# Editing a nanobody against MntR

The target was the bacterial transcriptional regulator MntR.

Target sequence: MEKTVPLSENIEDYLETILALQTQNTVARSKDIAEKLDIKRGSVTGMLKKLAARKLINYEPYGYVTLTPEGEKIAKKIEYRHMVLKDFLFRILEVDEARADETACRMEHAMDSQSFKKFVAFIATLDACPYRKQGID

Starting nanobody, numbered sequentially rather than by an antibody scheme: QVQLQESGGGLVQAGGSLRLSCAASGSIFSLSLMGWYRQAPGKQREFVAISSSRIIQSAGSVKGRFTISRDNAKNTVYLQMNSLEPEDTAVYYCNVVTEDDEYWGQGTQVTVSA

The two are predicted to dock like this:
């Protein structure tokens, strides 16, 4: 079965990965990006050039990478979406953690902003519901 | 709409500790990405720590000294700062991310004297 990954999905995965590495080490390095994404370094170089051309990263000599303000905003939004989706799957639907994380990764790219906002609002009603929090009582 | 209130800053001797707090009001915070940034005079704002319901990560420069924690019942994020050094002197800002927007507090000053 052939899987099609939208271009924005790949971009979002890279930006999220760069955010994580940059927050840990001040800068991300192309070798660490490749390791974290489990892909070949040649593929990483090509995508980093595309991200730099879109002004989402600063791509420096020797493979050093930092996010631009715009890139950081996108990366943080994607990380937020992942956390919301994983929390819903794991905590509310009681899907095991590994599967919740994997499923959240697939779902985070599929929803438009309007749909995601409604989803977040719905989760808020579940958390506020006394019957949901207390279970059978 | 999210409103952020930082507290806990101040003057402390090198080697000392401080605990910063950021209380958030408004909509859903148990699902929010919350964090801390700092800006020293004449420098750019830099990342310090980030926390969500499942992710806790601190900047490498403060790893082992600063710990972020969270109390979802109070919609509050904390930054425990230990072994403070003069180079930690900065204004510390609380940060919250949602689907629509990114929110920042007004900042709290931390000053570490030699």
């Amino acid at each position: 079965m052939e899987k099609t990954v939208p271009l924005s999905e790949n971009i979002e995965d890279y930006l999220e990965t760069i955010l994580a590495l940059q927050t840990q080490n001040t800068v991300a390095r192309s070798k660490d990006i490749a390791e974290k994404l489990d892909i070949k370094r040649g593929s990483v170089t090509g995508m980093l050039k595309k991200l730099a051309a879109r002004k989402l990263i600063n791509y420096e000599p020797y493979g050093y990478v930092t996010l631009t303000p715009e890139g950081e905003k996108i990366a943080k939004k994607i990380e937020y979406r992942h956390m919301v989706l994983k929390d819903f799957l794991f905590r509310i639907l009681e899907v095991d953690e590994a599967r919740a994380d994997e499923t959240a990764c697939r779902m985070e790219h599929a929803m438009d902003s309007q749909s995601f906002k409604k989803f977040v609002a719905f989760i808020a009603t579940l958390d506020a519901c006394p019957y949901r929090k207390q279970g059978i009582d | 709409q999210v409103q952020l209130q930082e507290s806990g800053g101040g003057l402390v001797q090198a080697g000392g500790s401080l605990r910063l707090s950021c209380a958030a009001s408004g909509s859903i915070f148990s699902l929010s990405l919350m964090g801390w940034y700092r800006q020293a005079p004449g420098k750019q704002r830099e990342f310090v720590a980030i926390s969500s319901s499942r992710i806790i990560q601190s900047a490498g420069s403060v790893k082992g000294r600063f710990t972020i924690s969270r109390d979802n019942a109070k919609n509050t994020v904390y930054l425990q700062m230990n072994s403070l050094e003069p180079e930690d002197t900065a204004v510390y800002y609380c940060n919250v991310v949602t689907e629509d927007d990114e929110y920042w507090g007004q900042g709290t000053q931390v000053t570490v004297s030699a």

Every structure and binding outcome described here was predicted by computation, and none was measured.

## L31F

The first variant replaced Leu31, in the nanobody's CDR1 loop, with phenylalanine. The leucine lay against the target's Val84 and Ile123.

Predicted affinity was essentially unchanged, and the starting design remained the running best. The ring only grazed MntR's Asp87 and Arg91, so its extra hydrophobic surface apparently found little to cover.

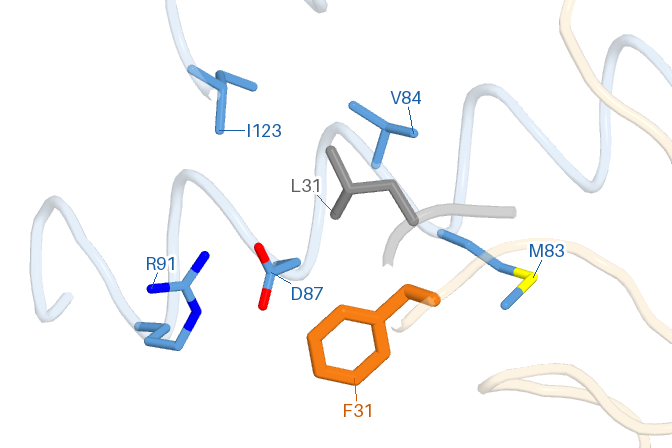
L31F near MntR's Val84, Asp87, Arg91 and Ile123, with the old side chain in gray, the new one in orange and target residues in blue. These views use one predicted model apiece and draw its polar contacts as dashes; the discussion ignores those that don't recur across predictions.

## V97D

In CDR3, Val97 rested against the target's Lys76. This edit made it an aspartate.

The variant was predicted to bind more weakly and was dropped. Asp97 could not be placed reliably, so there were no contacts to explain the loss. An acid beside a lysine may look attractive, but proximity alone does not guarantee a salt bridge.

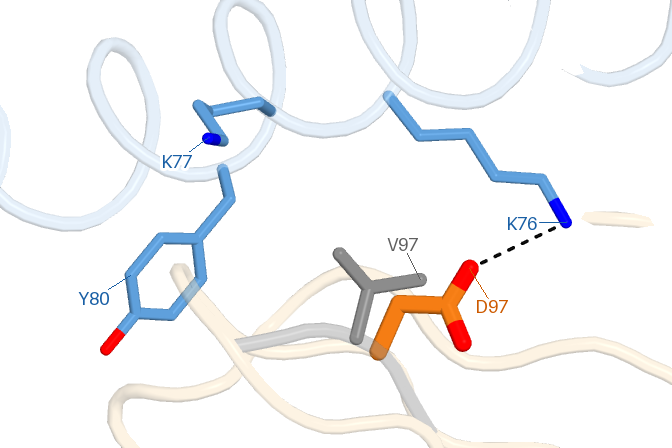
V97D with the target's Lys76, Lys77 and Tyr80.

## S52A

Ser52, in CDR2, touched MntR's Met83. Changing it to alanine removed only its hydroxyl group.

The calculation favored the edit, and S52A became part of the running best. Ala52 still met Met83, and the binder's nearby Ile55 gained a contact with the target's Lys86. A methyl group probably suited the nonpolar methionine better than a hydroxyl, which is costly to bury without a hydrogen-bond partner.

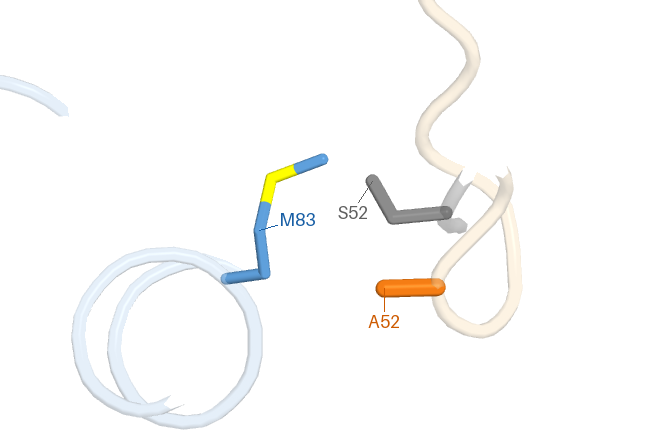
S52A beside the target's Met83.

## T98V

Thr98, in CDR3, made only glancing contact with MntR's Tyr80. It was exchanged for valine, which has a similar shape but no hydroxyl.

This variant scored below the running best. Val98 was just as peripheral, but contacts shifted elsewhere. The binder gained contacts from Ala52 to Asp87 and from Glu99 to Tyr80, plus a salt bridge from Asp100 to Lys77. It lost those from Leu33 to Glu79 and from Ala52 to Met83, along with Asn95's hydrogen bond to Lys76. That rearrangement may have cost more than it returned.

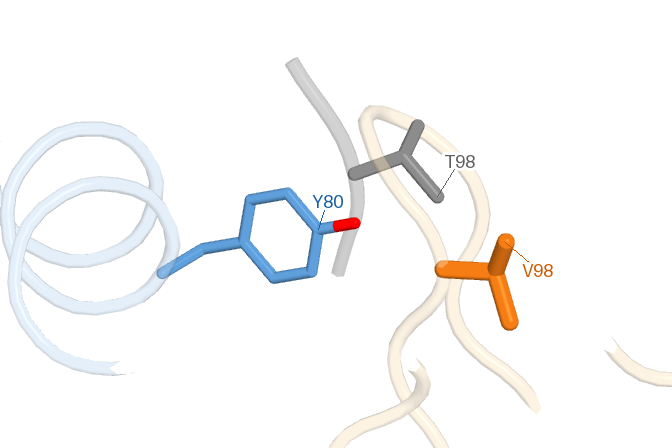
T98V beside the target's Tyr80.

## A59G

Ala59, at the end of CDR2, brushed the target's Thr23. The edit trimmed it to glycine.

The calculation showed no real preference, and alanine stayed. Gly59 sat at the fringe of MntR's Thr23 and Gln24, suggesting that the methyl group had contributed little.

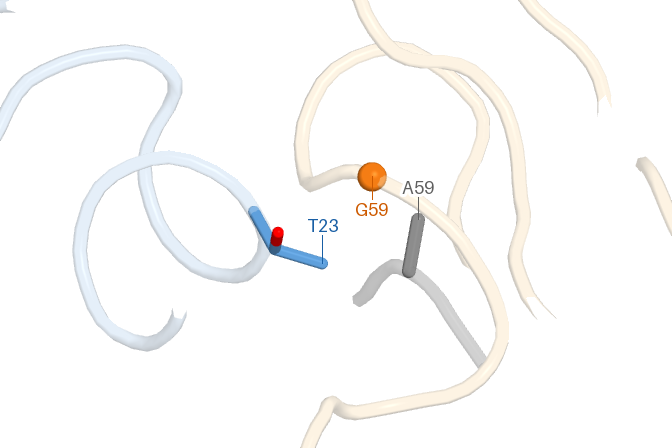
A59G near the target's Thr23.

## N95Y

Asn95, at the base of CDR3, formed a hydrogen bond with MntR's Lys76. This variant put a tyrosine there.

Predicted affinity decreased, so the asparagine was kept. Tyr95 leaned against Lys76 without the hydrogen bond, and the binder's Ile55 and Asp100 lost their packing against Lys86 and Lys117, respectively. A bulky ring seems to have been a poor substitute for a compact polar partner.

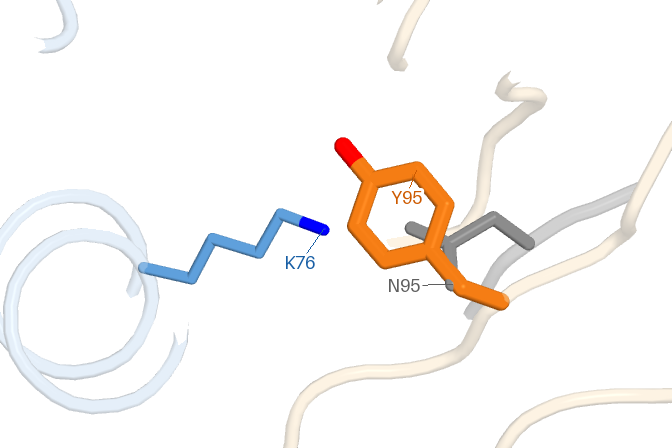
N95Y beside the target's Lys76.

## L33F

Leu33, in CDR1, nestled among Glu79, Tyr80 and Met83 on a target helix. It was enlarged to phenylalanine.

The variant was predicted to bind far more weakly and was discarded. The model gave no dependable position for Phe33, leaving the cause uncertain. One plausible reading is that leucine already filled the space and a rigid ring could not fit.

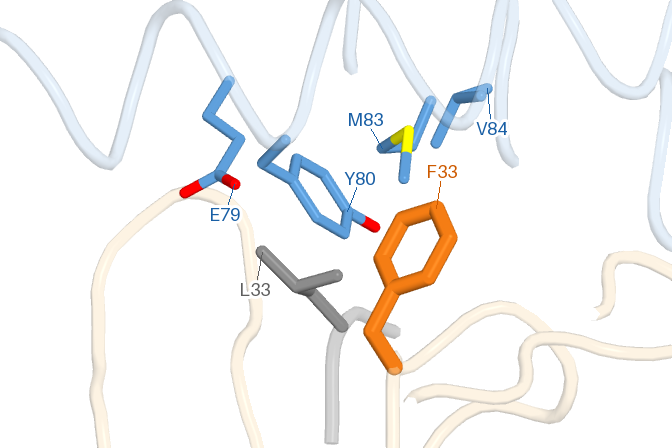
L33F with the target's Glu79, Tyr80, Met83 and Val84.

## I55F

In CDR2, Ile55 lay across MntR's Met83 and Lys86. It too was changed to phenylalanine.

The result was about level with the running best, which kept its isoleucine. Phe55 touched the same two residues. Elsewhere, the binder's Glu102 gained packing against Lys76 while its Asp100 lost packing against Lys117. This site apparently had room for a ring but no particular use for one.

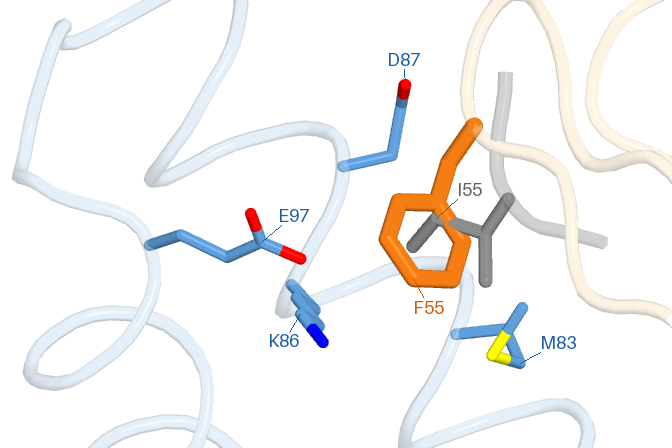
I55F with the target's Met83, Lys86, Asp87 and Glu97.

## Q57K

Gln57, another CDR2 residue, rested on the target's Met83. Replacing it with lysine introduced a positive charge.

Predicted affinity increased, and Q57K joined S52A in the running best. Lys57 kept the Met83 contact and formed a salt bridge with MntR's Glu79. The binder also gained contacts from Ala52 to Asp87 and from Glu102 to Lys76. Lysine likely suited this spot because its hydrocarbon stem could lie along the methionine while its charged tip reached the acid.

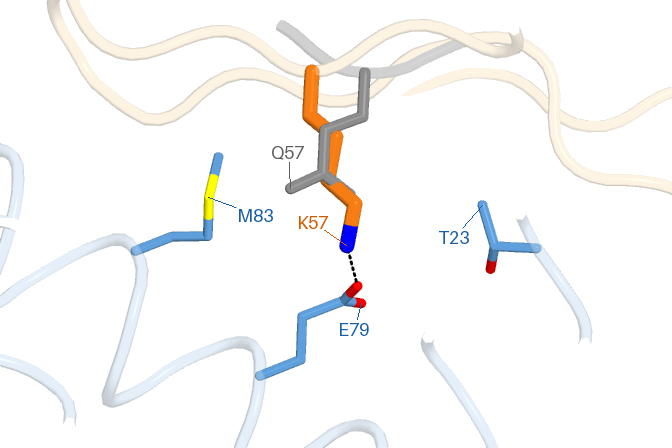
Q57K with the target's Thr23, Glu79 and Met83.

## V97R

In the running best, the binder's Val97 now sat against MntR's Tyr80. This edit substituted arginine.

The variant was predicted to bind more tightly, and V97R was carried forward. Arg97 made a second salt bridge to the target's Glu79, although it also lay against the positively charged Lys76. The binder's Phe29 gained contacts with Val120 and Ala124, and its Thr98 with Tyr80. Meanwhile its Leu33 and Ile50 lost contact with Glu79, and its Tyr37 lost a hydrogen bond to Lys76.

Pairing with Glu79, perhaps helped by the new packing, seems to have outweighed the repulsion. That nearby acid might also explain why aspartate had been disfavored here, though it was tried in an earlier design.

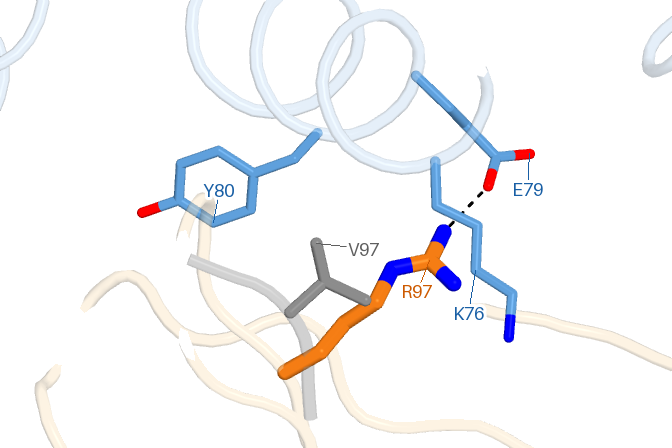
V97R with the target's Lys76, Glu79 and Tyr80.

## I55L

By now the binder's Ile55 touched MntR's Lys86, Asp87, Phe90 and Glu97, with a backbone hydrogen bond to Asp87. It was swapped for its isomer, leucine.

Predicted binding hardly moved, and the edit was not kept. Leu55 retained all of those contacts except Glu97. The binder also lost Ser53's hydrogen bond to Arg91 and Lys57's contact with Met83, which hints that neither was decisive.

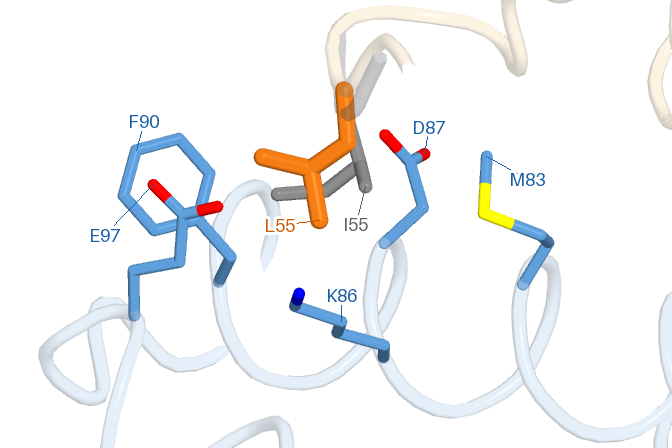
I55L with the target's Lys86, Asp87, Phe90 and Glu97.

## S53Y

Ser53, in CDR2, lay against the target's Arg91 and formed a hydrogen bond with it. This variant replaced it with tyrosine.

It scored about the same as the running best, so serine remained. Tyr53 rested against Arg91 without the hydrogen bond. Either the ring compensated, or the bond had been worth little.

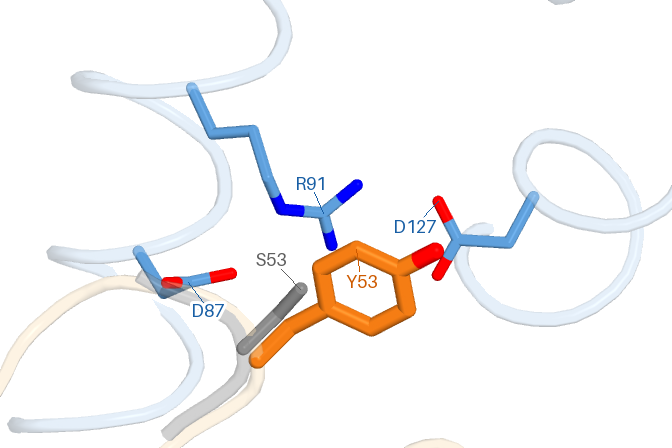
S53Y with the target's Asp87, Arg91 and Asp127.

## S53N

The same serine, still paired with MntR's Arg91, was next changed to asparagine.

The calculation was indifferent, and the running best stood. Asn53 touched Arg91 and hydrogen-bonded to the target's Asp87, while the binder's Ile55 lost its backbone bond to that aspartate. The binder's Ala52 shifted from Asp87 to Met83. This looked like an even exchange of contacts.

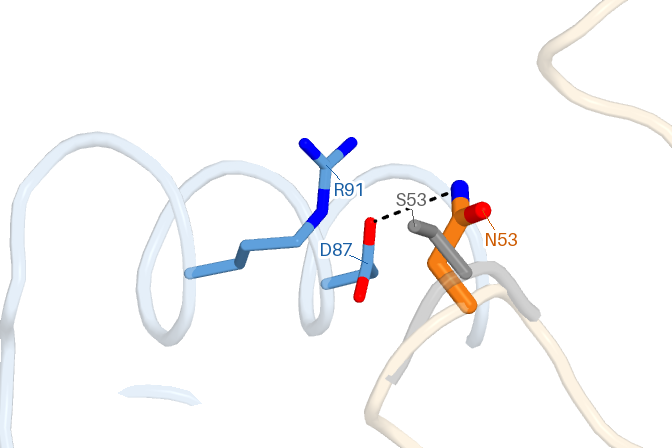
S53N with the target's Asp87 and Arg91.

## I55V

This edit shortened the binder's Ile55 to valine, taking one carbon from the side chain that met MntR's Lys86, Asp87, Phe90 and Glu97.

Predicted affinity held steady, and isoleucine stayed. Val55 lost only the Glu97 contact and kept the backbone hydrogen bond to Asp87. With phenylalanine, leucine and valine all tolerated, the exact shape of this hydrophobic side chain appeared to matter little.

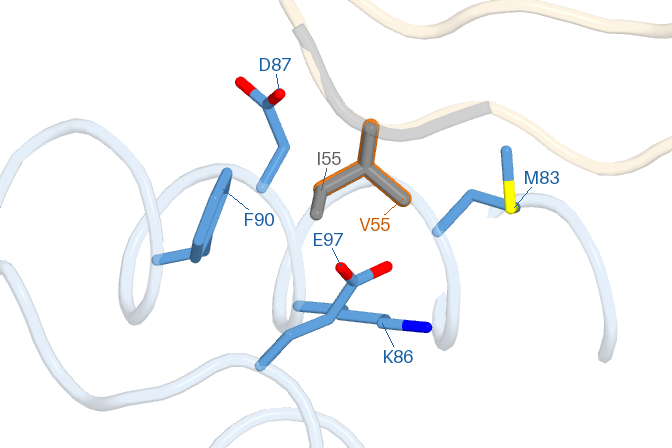
I55V with the target's Lys86, Asp87, Phe90 and Glu97.

## L31W

The binder's Leu31 now contacted MntR's Val120, Ile123 and Ala124 and made a backbone hydrogen bond to Tyr80. It was replaced with tryptophan.

The variant scored on a par with the running best and was not adopted. Trp31 kept the backbone bond and spread over the target's Val84, Asp87, Phe88, Ile92, Ile123 and Ala124. The binder's Ser30 also gained a hydrogen bond to Asp127. The contacts do not explain why this broader footprint brought no predicted gain.

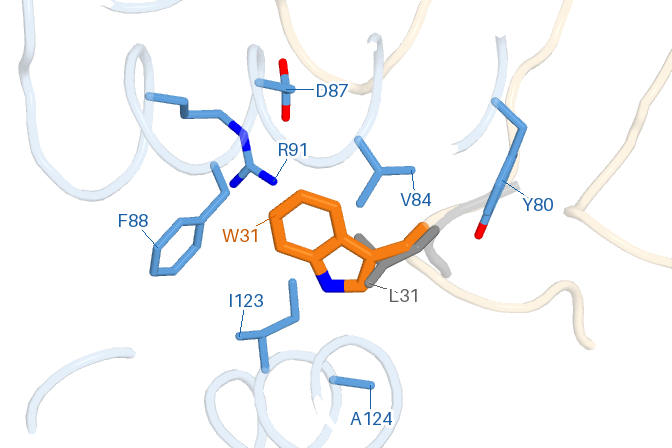
L31W with the target's Tyr80, Val84, Asp87, Phe88, Ile123 and Ala124.

## A52D

Ala52, in CDR2, sat against MntR's Asp87. The edit turned the alanine into aspartate.

The calculation strongly disfavored this variant, and alanine was retained. Asp52 touched the target's Met83 but brought a negative charge close to Asp87. The binder's Ser53 lost its hydrogen bond and packing with Arg91, while its Arg54 lost a backbone bond to Asp87 and came near the like-charged Arg91. Repulsion between the two acids probably unsettled this stretch of the loop.

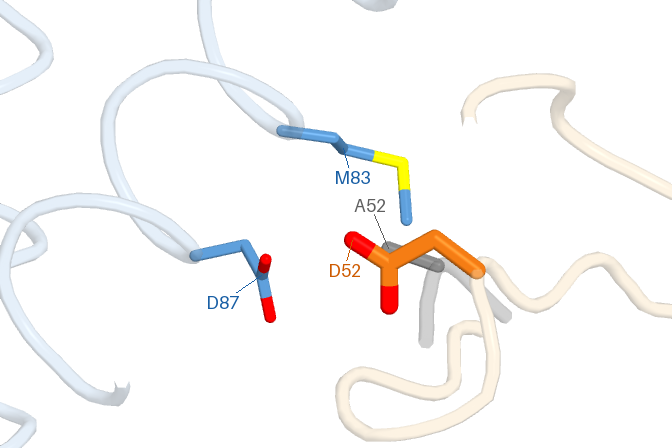
A52D with the target's Met83 and Asp87.

## S52A+Q57K+V97R

The best design overall carried S52A+Q57K+V97R. It was predicted to bind far more tightly than the starting nanobody, and its interface was modelled with confidence.

Final sequence: QVQLQESGGGLVQAGGSLRLSCAASGSIFSLSLMGWYRQAPGKQREFVAISASRIIKSAGSVKGRFTISRDNAKNTVYLQMNSLEPEDTAVYYCNVRTEDDEYWGQGTQVTVSA

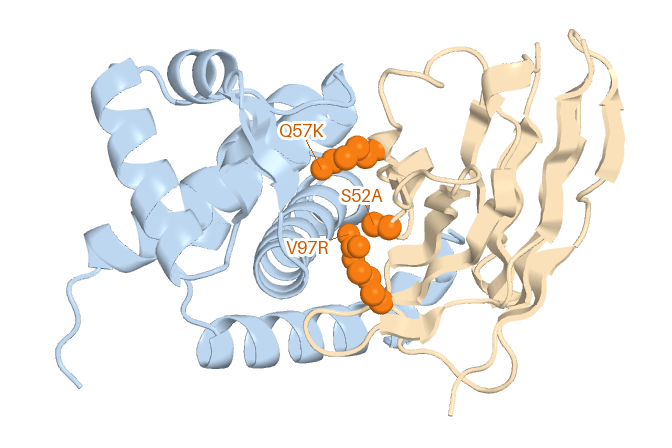
The final complex, with MntR in pale blue, the nanobody in pale orange and the side chains of S52A+Q57K+V97R as orange spheres.

## What MntR wants from a binder

The predictions favored long, positively charged side chains at binder positions 57 and 97, both within reach of MntR's Glu79. They also favored a small nonpolar residue at position 52, beside the target's Met83 and Asp87, and leucine over phenylalanine at position 33, against Tyr80 and Met83.

Around that center, the binder's Phe29 and Leu31 covered the hydrophobic patch of Val120, Ile123 and Ala124. Its Glu99, Asp100 and Glu102 formed salt bridges with the target's Arg81 and its lysines at 76, 77 and 117, although those acids were never edited. Binder positions 31 and 55 accepted other hydrophobic residues, and 53 and 59 also tolerated change, all without predicted benefit.

The calculations argued most strongly against an acid at binder position 52 and a ring at 33. They also disfavored aspartate at 97, tyrosine in place of Asn95 and valine in place of Thr98. Overall, the predictions favored matching the target's local charges, while none of the added aromatic rings improved predicted binding.